Designing a minibinder against basic phospholipase A2 PC17

A binder for this site on basic phospholipase A2 PC17, from the sea krait Laticauda laticaudata, faces a mixed chemical problem. Exposed aliphatic and aromatic side chains lie among charges and backbone polar groups, and covering the greasy parts risks stripping water from polar neighbors that then need new partners.

The target sequence is: NLIQFTYLIECANKGRRTSFNYADYGCYCGIGGSGTPVDKLDRCCKTHDECYAQAEKKGCYPKLTMYNYYCGEGGPYCNSKTECQRFVCDCDVRAADCFARYPYNNKNYNINTSKRCK

The starting design, a helical minibinder of 92 residues, is: GLEEVRRLAREAGEVFSEMVRIFNERPGDEEARREIARKARRLKELILQMLRNESYREFVAREKEAGEAAGSLSPEMRARAGATLAARSLLR

Computed backbone of the complex, before any changes:
Amino acid sequence: NLIQFTYLIECANKGRRTSFNYADYGCYCGIGGSGTPVDKLDRCCKTHDECYAQAEKKGCYPKLTMYNYYCGEGGPYCNSKTECQRFVCDCDVRAADCFARYPYNNKNYNINTSKRCK
Amino acid sequence: GLEEVRRLAREAGEVFSEMVRIFNERPGDEEARREIARKARRLKELILQMLRNESYREFVAREKEAGEAAGSLSPEMRARAGATLAARSLLR
């Protein structure tokens, strides 16, 4: 679920950035979106949005489903067994790792998506 | 003010946490689904109140300039962040 996703984000970032930083970034982070991603971090969010859409098509509920995960020295890991739990957890771990890999540009936080994301 | 924003965020986090608990503890239960739907409407209203609050808008502007929040989120703040993400997706 989305609460667990915030923990995975913090785990991958080693606590340096919070889910608030990614809740309104670029064209795809937070609200979902359209247009061309503004940078590689925004591409992480587009991929995550697509992963959630795929989960929903399979009958899963990615925003609400609880999964099993842990935070290890190498970052977040999934330990879930059911198809939906594992699929959704994998979506979130991949996104959290992706967020930690790429630079965060303050100028891309809270942009005017109606003008810039066509 | 900012105290009102904190109250709204706390209440939103509690509502979303309850939705998560009900969904996972009572799968396939129609009464549970109706209860989740009621809570989703309440969550939407709480988030709309927060987004319209002037102090909240000022907080977002400062975060944009600062570039990152300090440190790790407490469990309570993580629940509030999750609720904020969920509610923004429901506003569509």

All structures and binding effects described here are computed predictions, with none measured at the bench. Each step adds mutations to the incumbent, the best design so far, and is compared with it. Mutations are always in the binder, and target residues are labeled as such.

Step 1 combines p.Phe23Tyr and p.Ala69Glu, and predicted binding is probably weaker. Phe23 in helix 1 rests against target Tyr61, Leu64 and Thr65, while Ala69 in helix 3 only grazes target Arg16 and Asn21. An added hydroxyl may be costly to bury, but the variant has no reliable placement to confirm this.

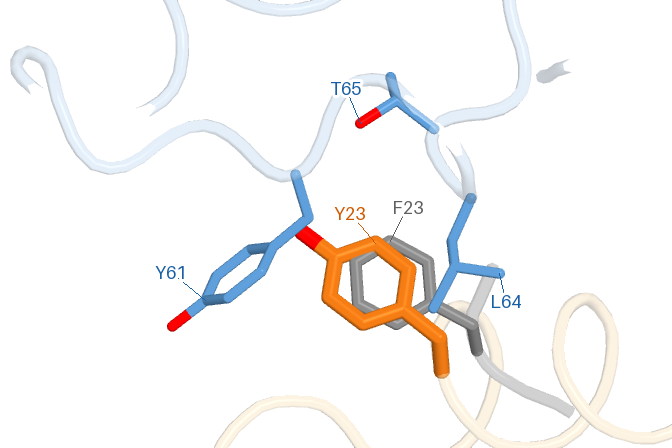
Binder p.Phe23Tyr beside target Tyr61, Leu64 and Thr65, with the old side chain gray, the new one orange and target residues blue. Dashes in these pictures mark polar contacts in a single prediction; the description keeps to bonds found in a majority of the models.

In step 2, p.Phe23Asn with p.Arg78Tyr weakens predicted binding. Asparagine gives up the phenyl ring, and tyrosine cannot reproduce the salt bridge from Arg78 in helix 4 to target Glu10. Either loss could matter, and the new binding geometry is uncertain.

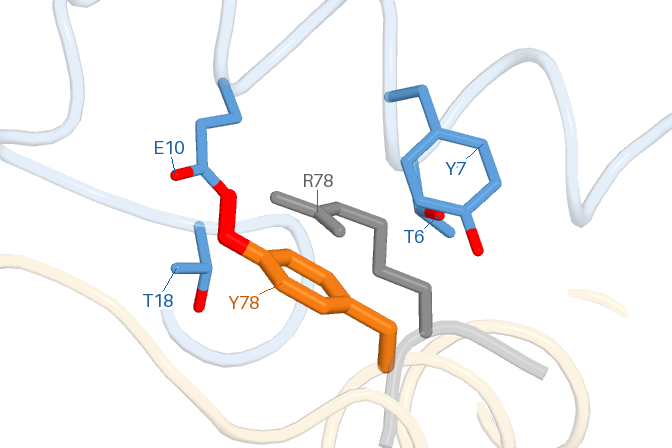
Binder p.Arg78Tyr with target Thr6, Tyr7, Glu10 and Thr18.

Step 3 tries p.Asn24Val and p.Arg78Glu, and predicted binding is again weaker. Asn24 in helix 1 hydrogen bonds to the backbone of target Leu64 and Met66, which a valine side chain cannot do. Glu78 would bring a negative charge toward target Glu10. Both are plausible penalties, though no dependable complex emerges.

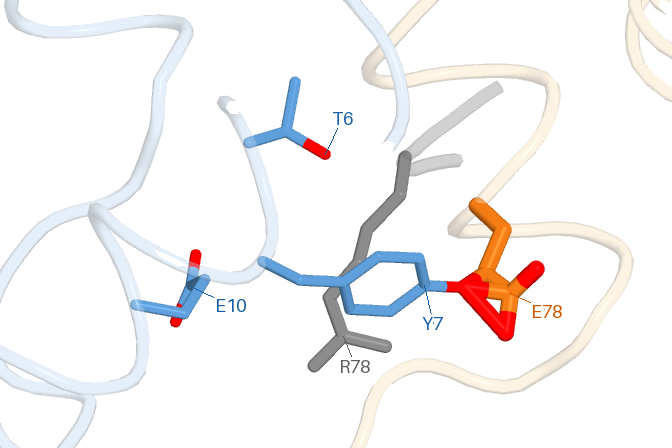
Binder p.Arg78Glu with target Thr6, Tyr7 and Glu10.

With p.Arg33Leu and p.Ser72Thr in step 4, predicted binding weakens. Arg33 in helix 2 merely brushes target Tyr61, as the loop residue Ser72 does target Gly15. These slight contacts do not explain the result, and the variant's position is unresolved.

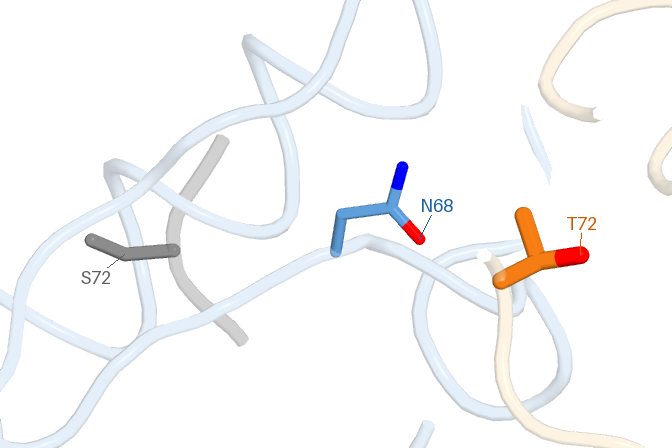
Binder p.Ser72Thr near target Asn68, with the old binder overlaid on the new pose.

Step 5 pairs p.Arg33Leu with p.Leu85Ile and also gives weaker predicted binding. Leu85 in helix 4 lies against target Ala23. Isoleucine branches closer to the backbone and may suit that helical position less well, but the complex is too uncertain to tell, and neither mutation is isolated.

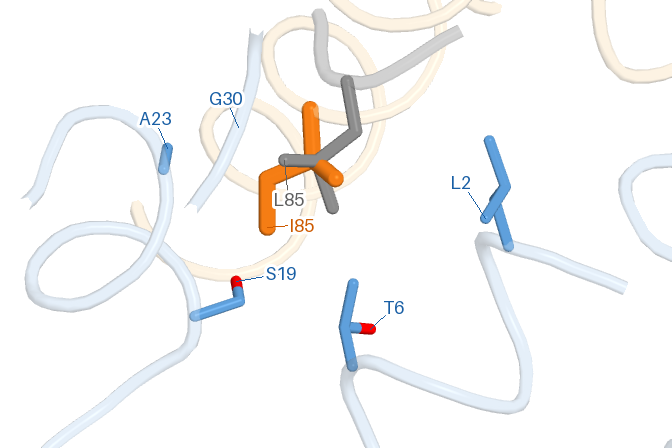
Binder p.Leu85Ile among target Leu2, Thr6, Ser19, Ala23 and Gly30.

For step 6, p.Gly67Glu and p.Gly82Ala leave predicted binding weaker. Gly67 in helix 3 skims target Asn106, and Gly82 in helix 4 skims target Thr6. Side chains here might crowd the interface, although there is no trustworthy pose to check. The starting design remains the incumbent.

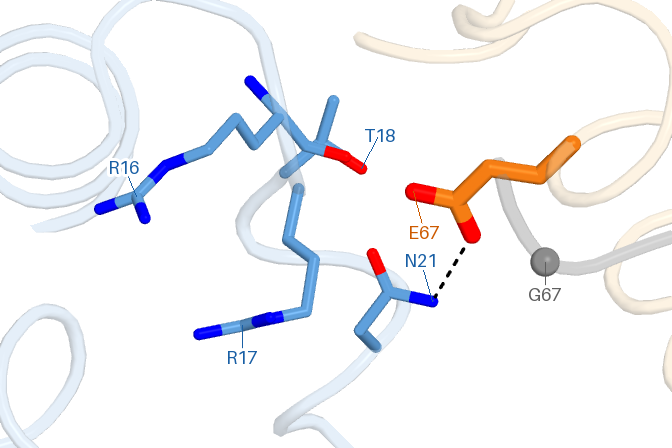
Binder p.Gly67Glu near target Arg16, Arg17, Thr18 and Asn21, with the old binder overlaid on the new pose.

Step 7 introduces p.Ala81Val and p.Arg88Lys, and predicted binding is much stronger. Both sit in helix 4. Val81 keeps alanine's contact with target Phe20 and offers the ring more nonpolar surface. Arg88 touches target Ile31 and forms a salt bridge with target Asp24, whereas Lys88 drops that bridge and lies against target Gly30 and Ile31. Elsewhere, binder Arg57 gains a hydrogen bond to target Asn110, while binder Lys64 loses its bonds to the backbone of target Tyr109 and Asn110. A snugger fit of helix 4 may be responsible, but the credit belongs to the pair, and both are carried forward.

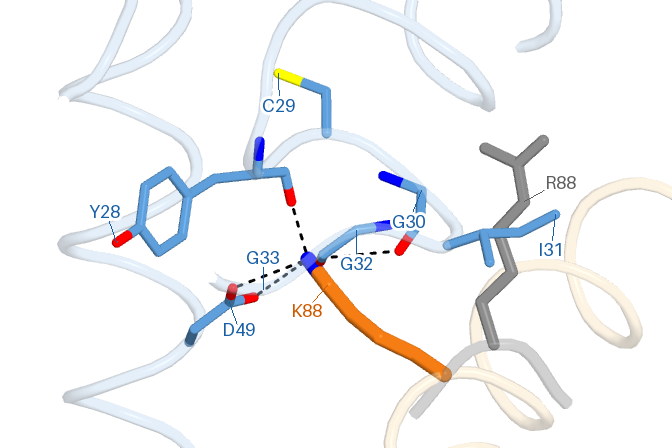
Binder p.Arg88Lys near target Tyr28 through Gly33 and Asp49, with the old binder overlaid on the new pose.

In step 8, p.Ile47Met and p.Val60Met make predicted binding stronger. Position 47 in helix 2 has no persistent target contact before or after. In helix 3, Val60 touches target Tyr109, while the longer Met60 reaches target Phe20, joined by binder Phe59. Better coverage of that ring is a reasonable inference, even though binder Glu68 now approaches the like charge of target Glu10. Both methionines enter the incumbent.

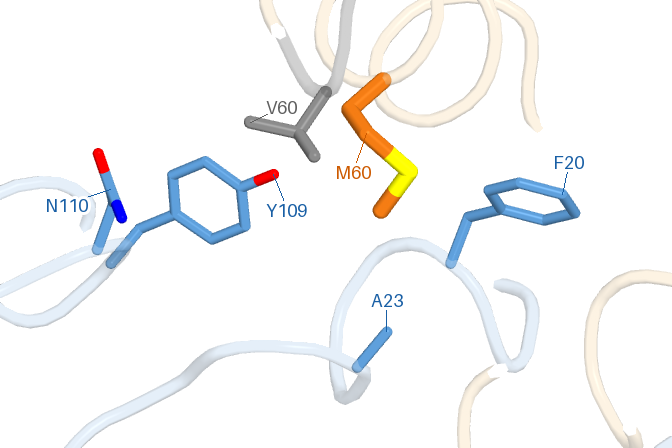
Binder p.Val60Met with target Phe20, Ala23, Tyr109 and Asn110.

Step 9 makes p.Glu68Asn and p.Arg78Leu, and predicted binding is much weaker. Glu68 in helix 3 touches target Gly15 and sits near target Glu10, so neutralizing it should ease repulsion. Leu78, however, removes the charge that pairs with target Glu10, replacing an arginine that also contacts target Phe20. That loss is the likelier cause, though the variant cannot be placed with confidence.

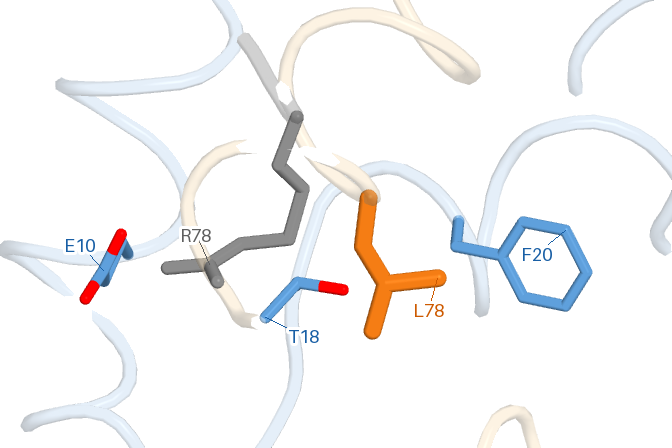
Binder p.Arg78Leu with target Glu10, Thr18 and Phe20.

The mutations in step 10, p.Lys64Gln and p.Ala83Val, weaken predicted binding. Lys64 in helix 3 lies along target Asn21, Tyr104 and Tyr109 and hydrogen bonds to target Asn106. Gln64 retains target Tyr109 and bonds to target Tyr104 instead. Ala83 in helix 4 touches target Leu2 and Ile3, but Val83 makes no lasting contact, and the binder shifts. Valine may be too bulky there, or glutamine a poor substitute for lysine's reach and charge.

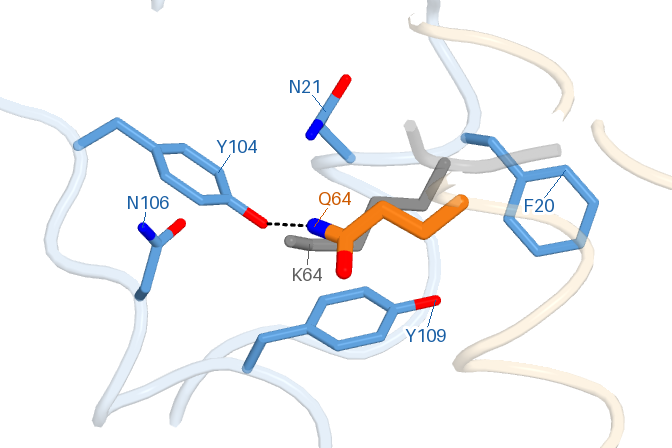
Binder p.Lys64Gln with target Phe20, Asn21, Tyr104, Asn106 and Tyr109.

Step 11 joins p.Glu68Asn to p.Met77Gly, and predicted binding comes out stronger. Asn68 sheds the unfavorable charge near target Glu10 and hydrogen bonds to target Asn21 and the backbone of target Thr18. Met77 in helix 4 has no stable contact, and Gly77 just grazes target Phe20. The binder shifts, bringing its Met60 against target Ala23. Since step 9 shares Asn68, the contrast points toward Leu78 as the problem there. Asn68 and Gly77 are both kept.

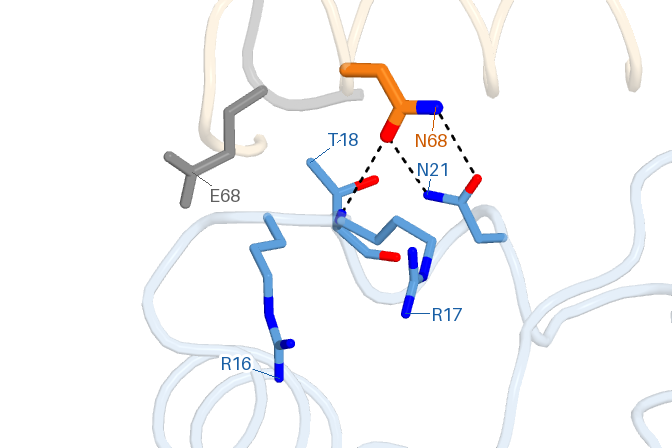
Binder p.Glu68Asn near target Arg16, Arg17, Thr18 and Asn21, with the old binder overlaid on the new pose.

After p.Leu51Met and p.Asn68Glu in step 12, predicted binding is essentially unchanged. Met51 in helix 2 covers target Ile31 as leucine does. Glu68 still bonds to target Asn21 but loses the backbone of target Thr18. This suggests that asparagine is not essential and cautions against crediting it alone for step 11. The incumbent stays.

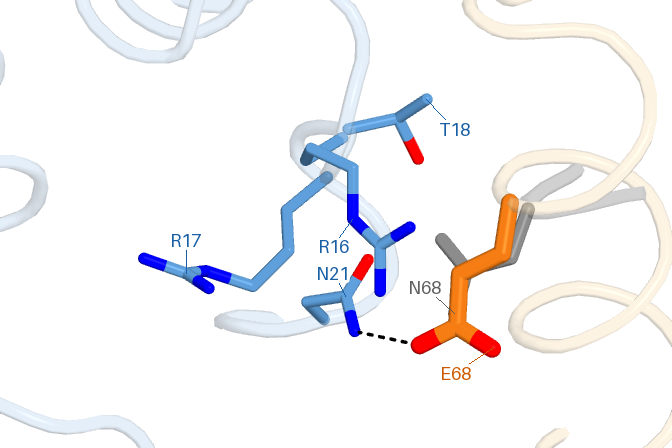
Binder p.Asn68Glu with target Arg16, Arg17, Thr18 and Asn21.

Step 13 brings p.Asn24Ser and p.Leu91Met, with weaker predicted binding. Ser24 loses asparagine's bonds to the backbone of target Leu64 and Met66, presumably because it is too short. Met91 in helix 4 fails to hold leucine's contact with target Ile31. Binder Met19 and Val20 also come away from target Leu64, so two separate patches appear to loosen.

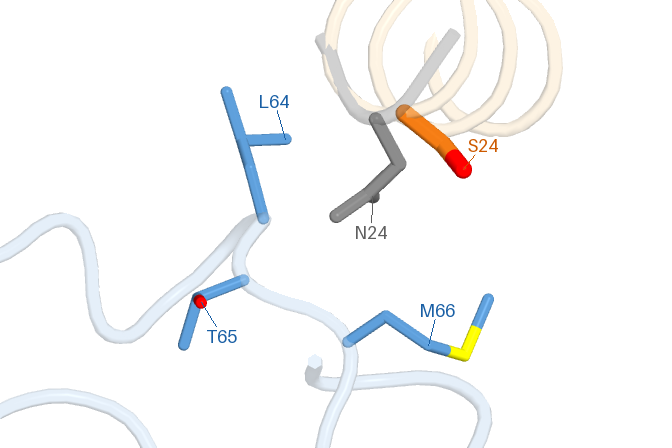
Binder p.Asn24Ser with target Leu64, Thr65 and Met66.

In step 14, p.Phe23Tyr and p.Lys64Arg yield weaker predicted binding. Tyr23 meets the same target residues as phenylalanine, and Arg64 keeps lysine's partners while adding hydrogen bonds to target Asn21 and Tyr104. These local contacts do not explain the decline. Burial of the hydroxyl may contribute, as may the departure of binder Thr84 and Leu91 from target Ile31.

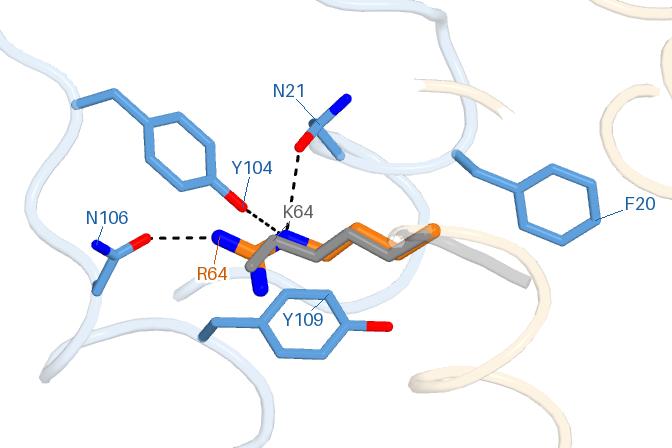
Binder p.Lys64Arg with target Phe20, Asn21, Tyr104, Asn106 and Tyr109.

Step 15 tests p.Asn24Tyr with p.Arg78Val, and predicted binding becomes far weaker. Tyrosine lacks the compact amide that bonds to the target backbone. Valine replaces an arginine that by now bonds to target Thr6, leans on target Tyr7 and pairs with target Glu10. No credible arrangement is found, which fits the loss of polar anchors on separate helices.

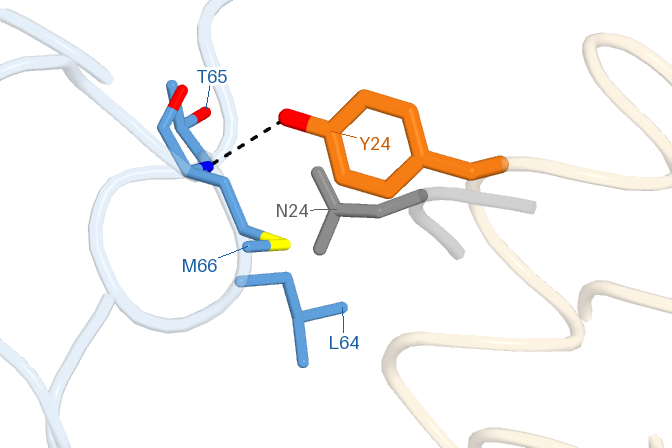
Binder p.Asn24Tyr with target Leu64, Thr65 and Met66.

With p.Phe23Val and p.Ser89Gln, step 16 produces much weaker predicted binding. Val23 still touches target Tyr61 and Leu64 but no longer reaches target Thr65. In helix 4, Gln89 merely rests against target Lys63, where serine makes a hydrogen bond. Both changes affect the same target loop, so their costs may compound.

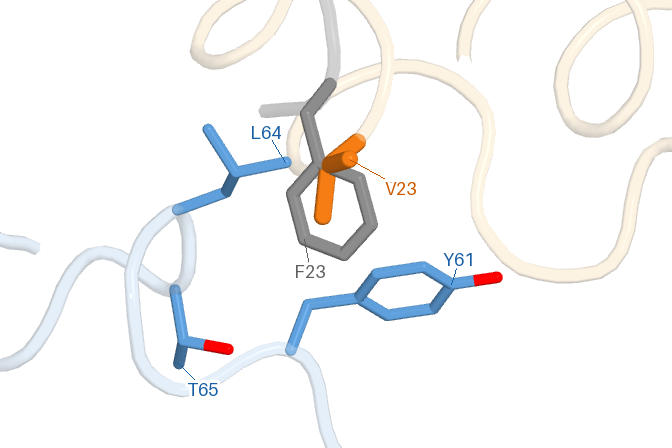
Binder p.Phe23Val with target Tyr61, Leu64 and Thr65.

Step 17 applies p.Arg21Glu and p.Arg33Leu, and predicted binding stays about level. Position 21 in helix 1 has no consistent target contact with either side chain, and Leu33 gives up only a glancing touch on target Tyr61. Both positions look peripheral, hinting that the partner mutations matter more in steps 4 and 5, although the background differs. Neither change is kept.

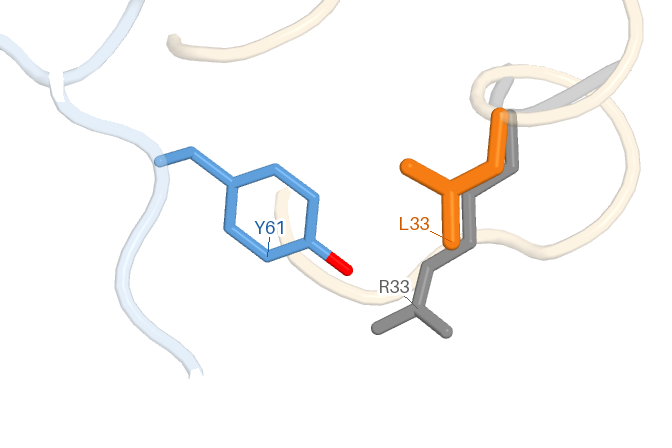
Binder p.Arg33Leu with target Tyr61.

In step 18, p.Met60Val and p.Leu85Phe make predicted binding weaker. Val60 keeps target Phe20 and Tyr109 but loses target Ala23. Leu85 contacts target Leu2, Phe5 and Gly30, and Phe85 extends this to target Ile9, Tyr22 and Ala23. Meanwhile, binder Leu51 leaves target Ile31 and binder Leu73 leaves target Phe20. The ring may fit at the expense of packing elsewhere, or the shorter residue 60 may be responsible, which would agree with step 8.

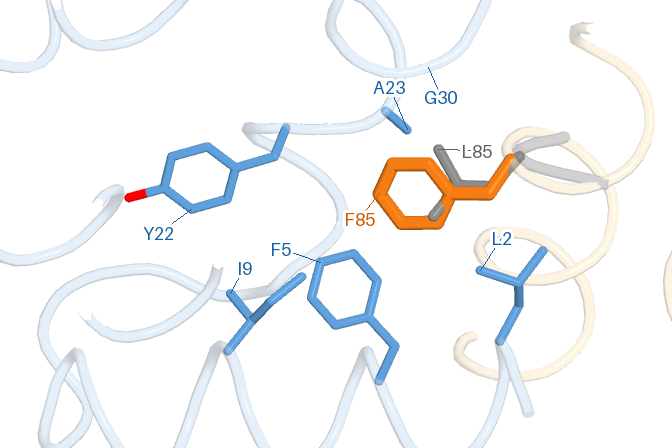
Binder p.Leu85Phe among target Leu2, Phe5, Ile9, Tyr22, Ala23 and Gly30.

The best design overall is the incumbent from step 11, with much stronger predicted binding than the start and a confidently modelled interface. It carries p.Ile47Met, p.Val60Met, p.Glu68Asn, p.Met77Gly, p.Ala81Val and p.Arg88Lys.

Its sequence is: GLEEVRRLAREAGEVFSEMVRIFNERPGDEEARREIARKARRLKELMLQMLRNESYREFMAREKEAGNAAGSLSPEGRARVGATLAAKSLLR

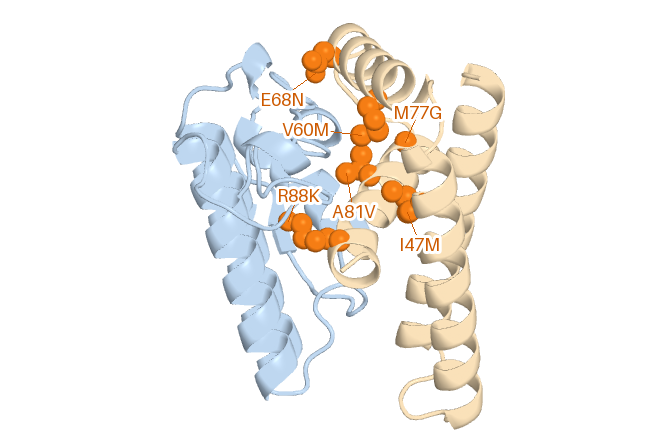
The whole final complex, with the target pale blue, the binder pale orange and side chains that differ from the start as orange spheres.

Against this target, the predictions favor well-fitted nonpolar patches bordered by specific polar contacts. On helix 1, that means phenylalanine at 23 against target Tyr61, Leu64 and Thr65, with asparagine at 24 bonding to the adjacent target backbone. Around target Phe20, they favor nonpolar side chains such as binder Met60 and Val81. Binder leucines at 85 and 91 cover target Leu2, Phe5 and Ile31.

The favored polar residues on the binder are Arg78 facing target Glu10, Lys64 beside target Tyr104 and Asn106, and Ser89 at target Lys63. Binder Lys88 joins them, pairing in the final model with target Asp49 and bonding to the backbone of target Tyr28, Gly30 and Gly32. Binder positions 21, 33, 51 and 68 look more tolerant in that setting.

Because the mutations come in pairs, each preference remains an inference. Within that limit, the predictions argue against removing the binder's positive charge at 78, replacing its amide at 24, shrinking or hydroxylating its ring at 23, or choosing a larger side chain simply because it touches more of the target.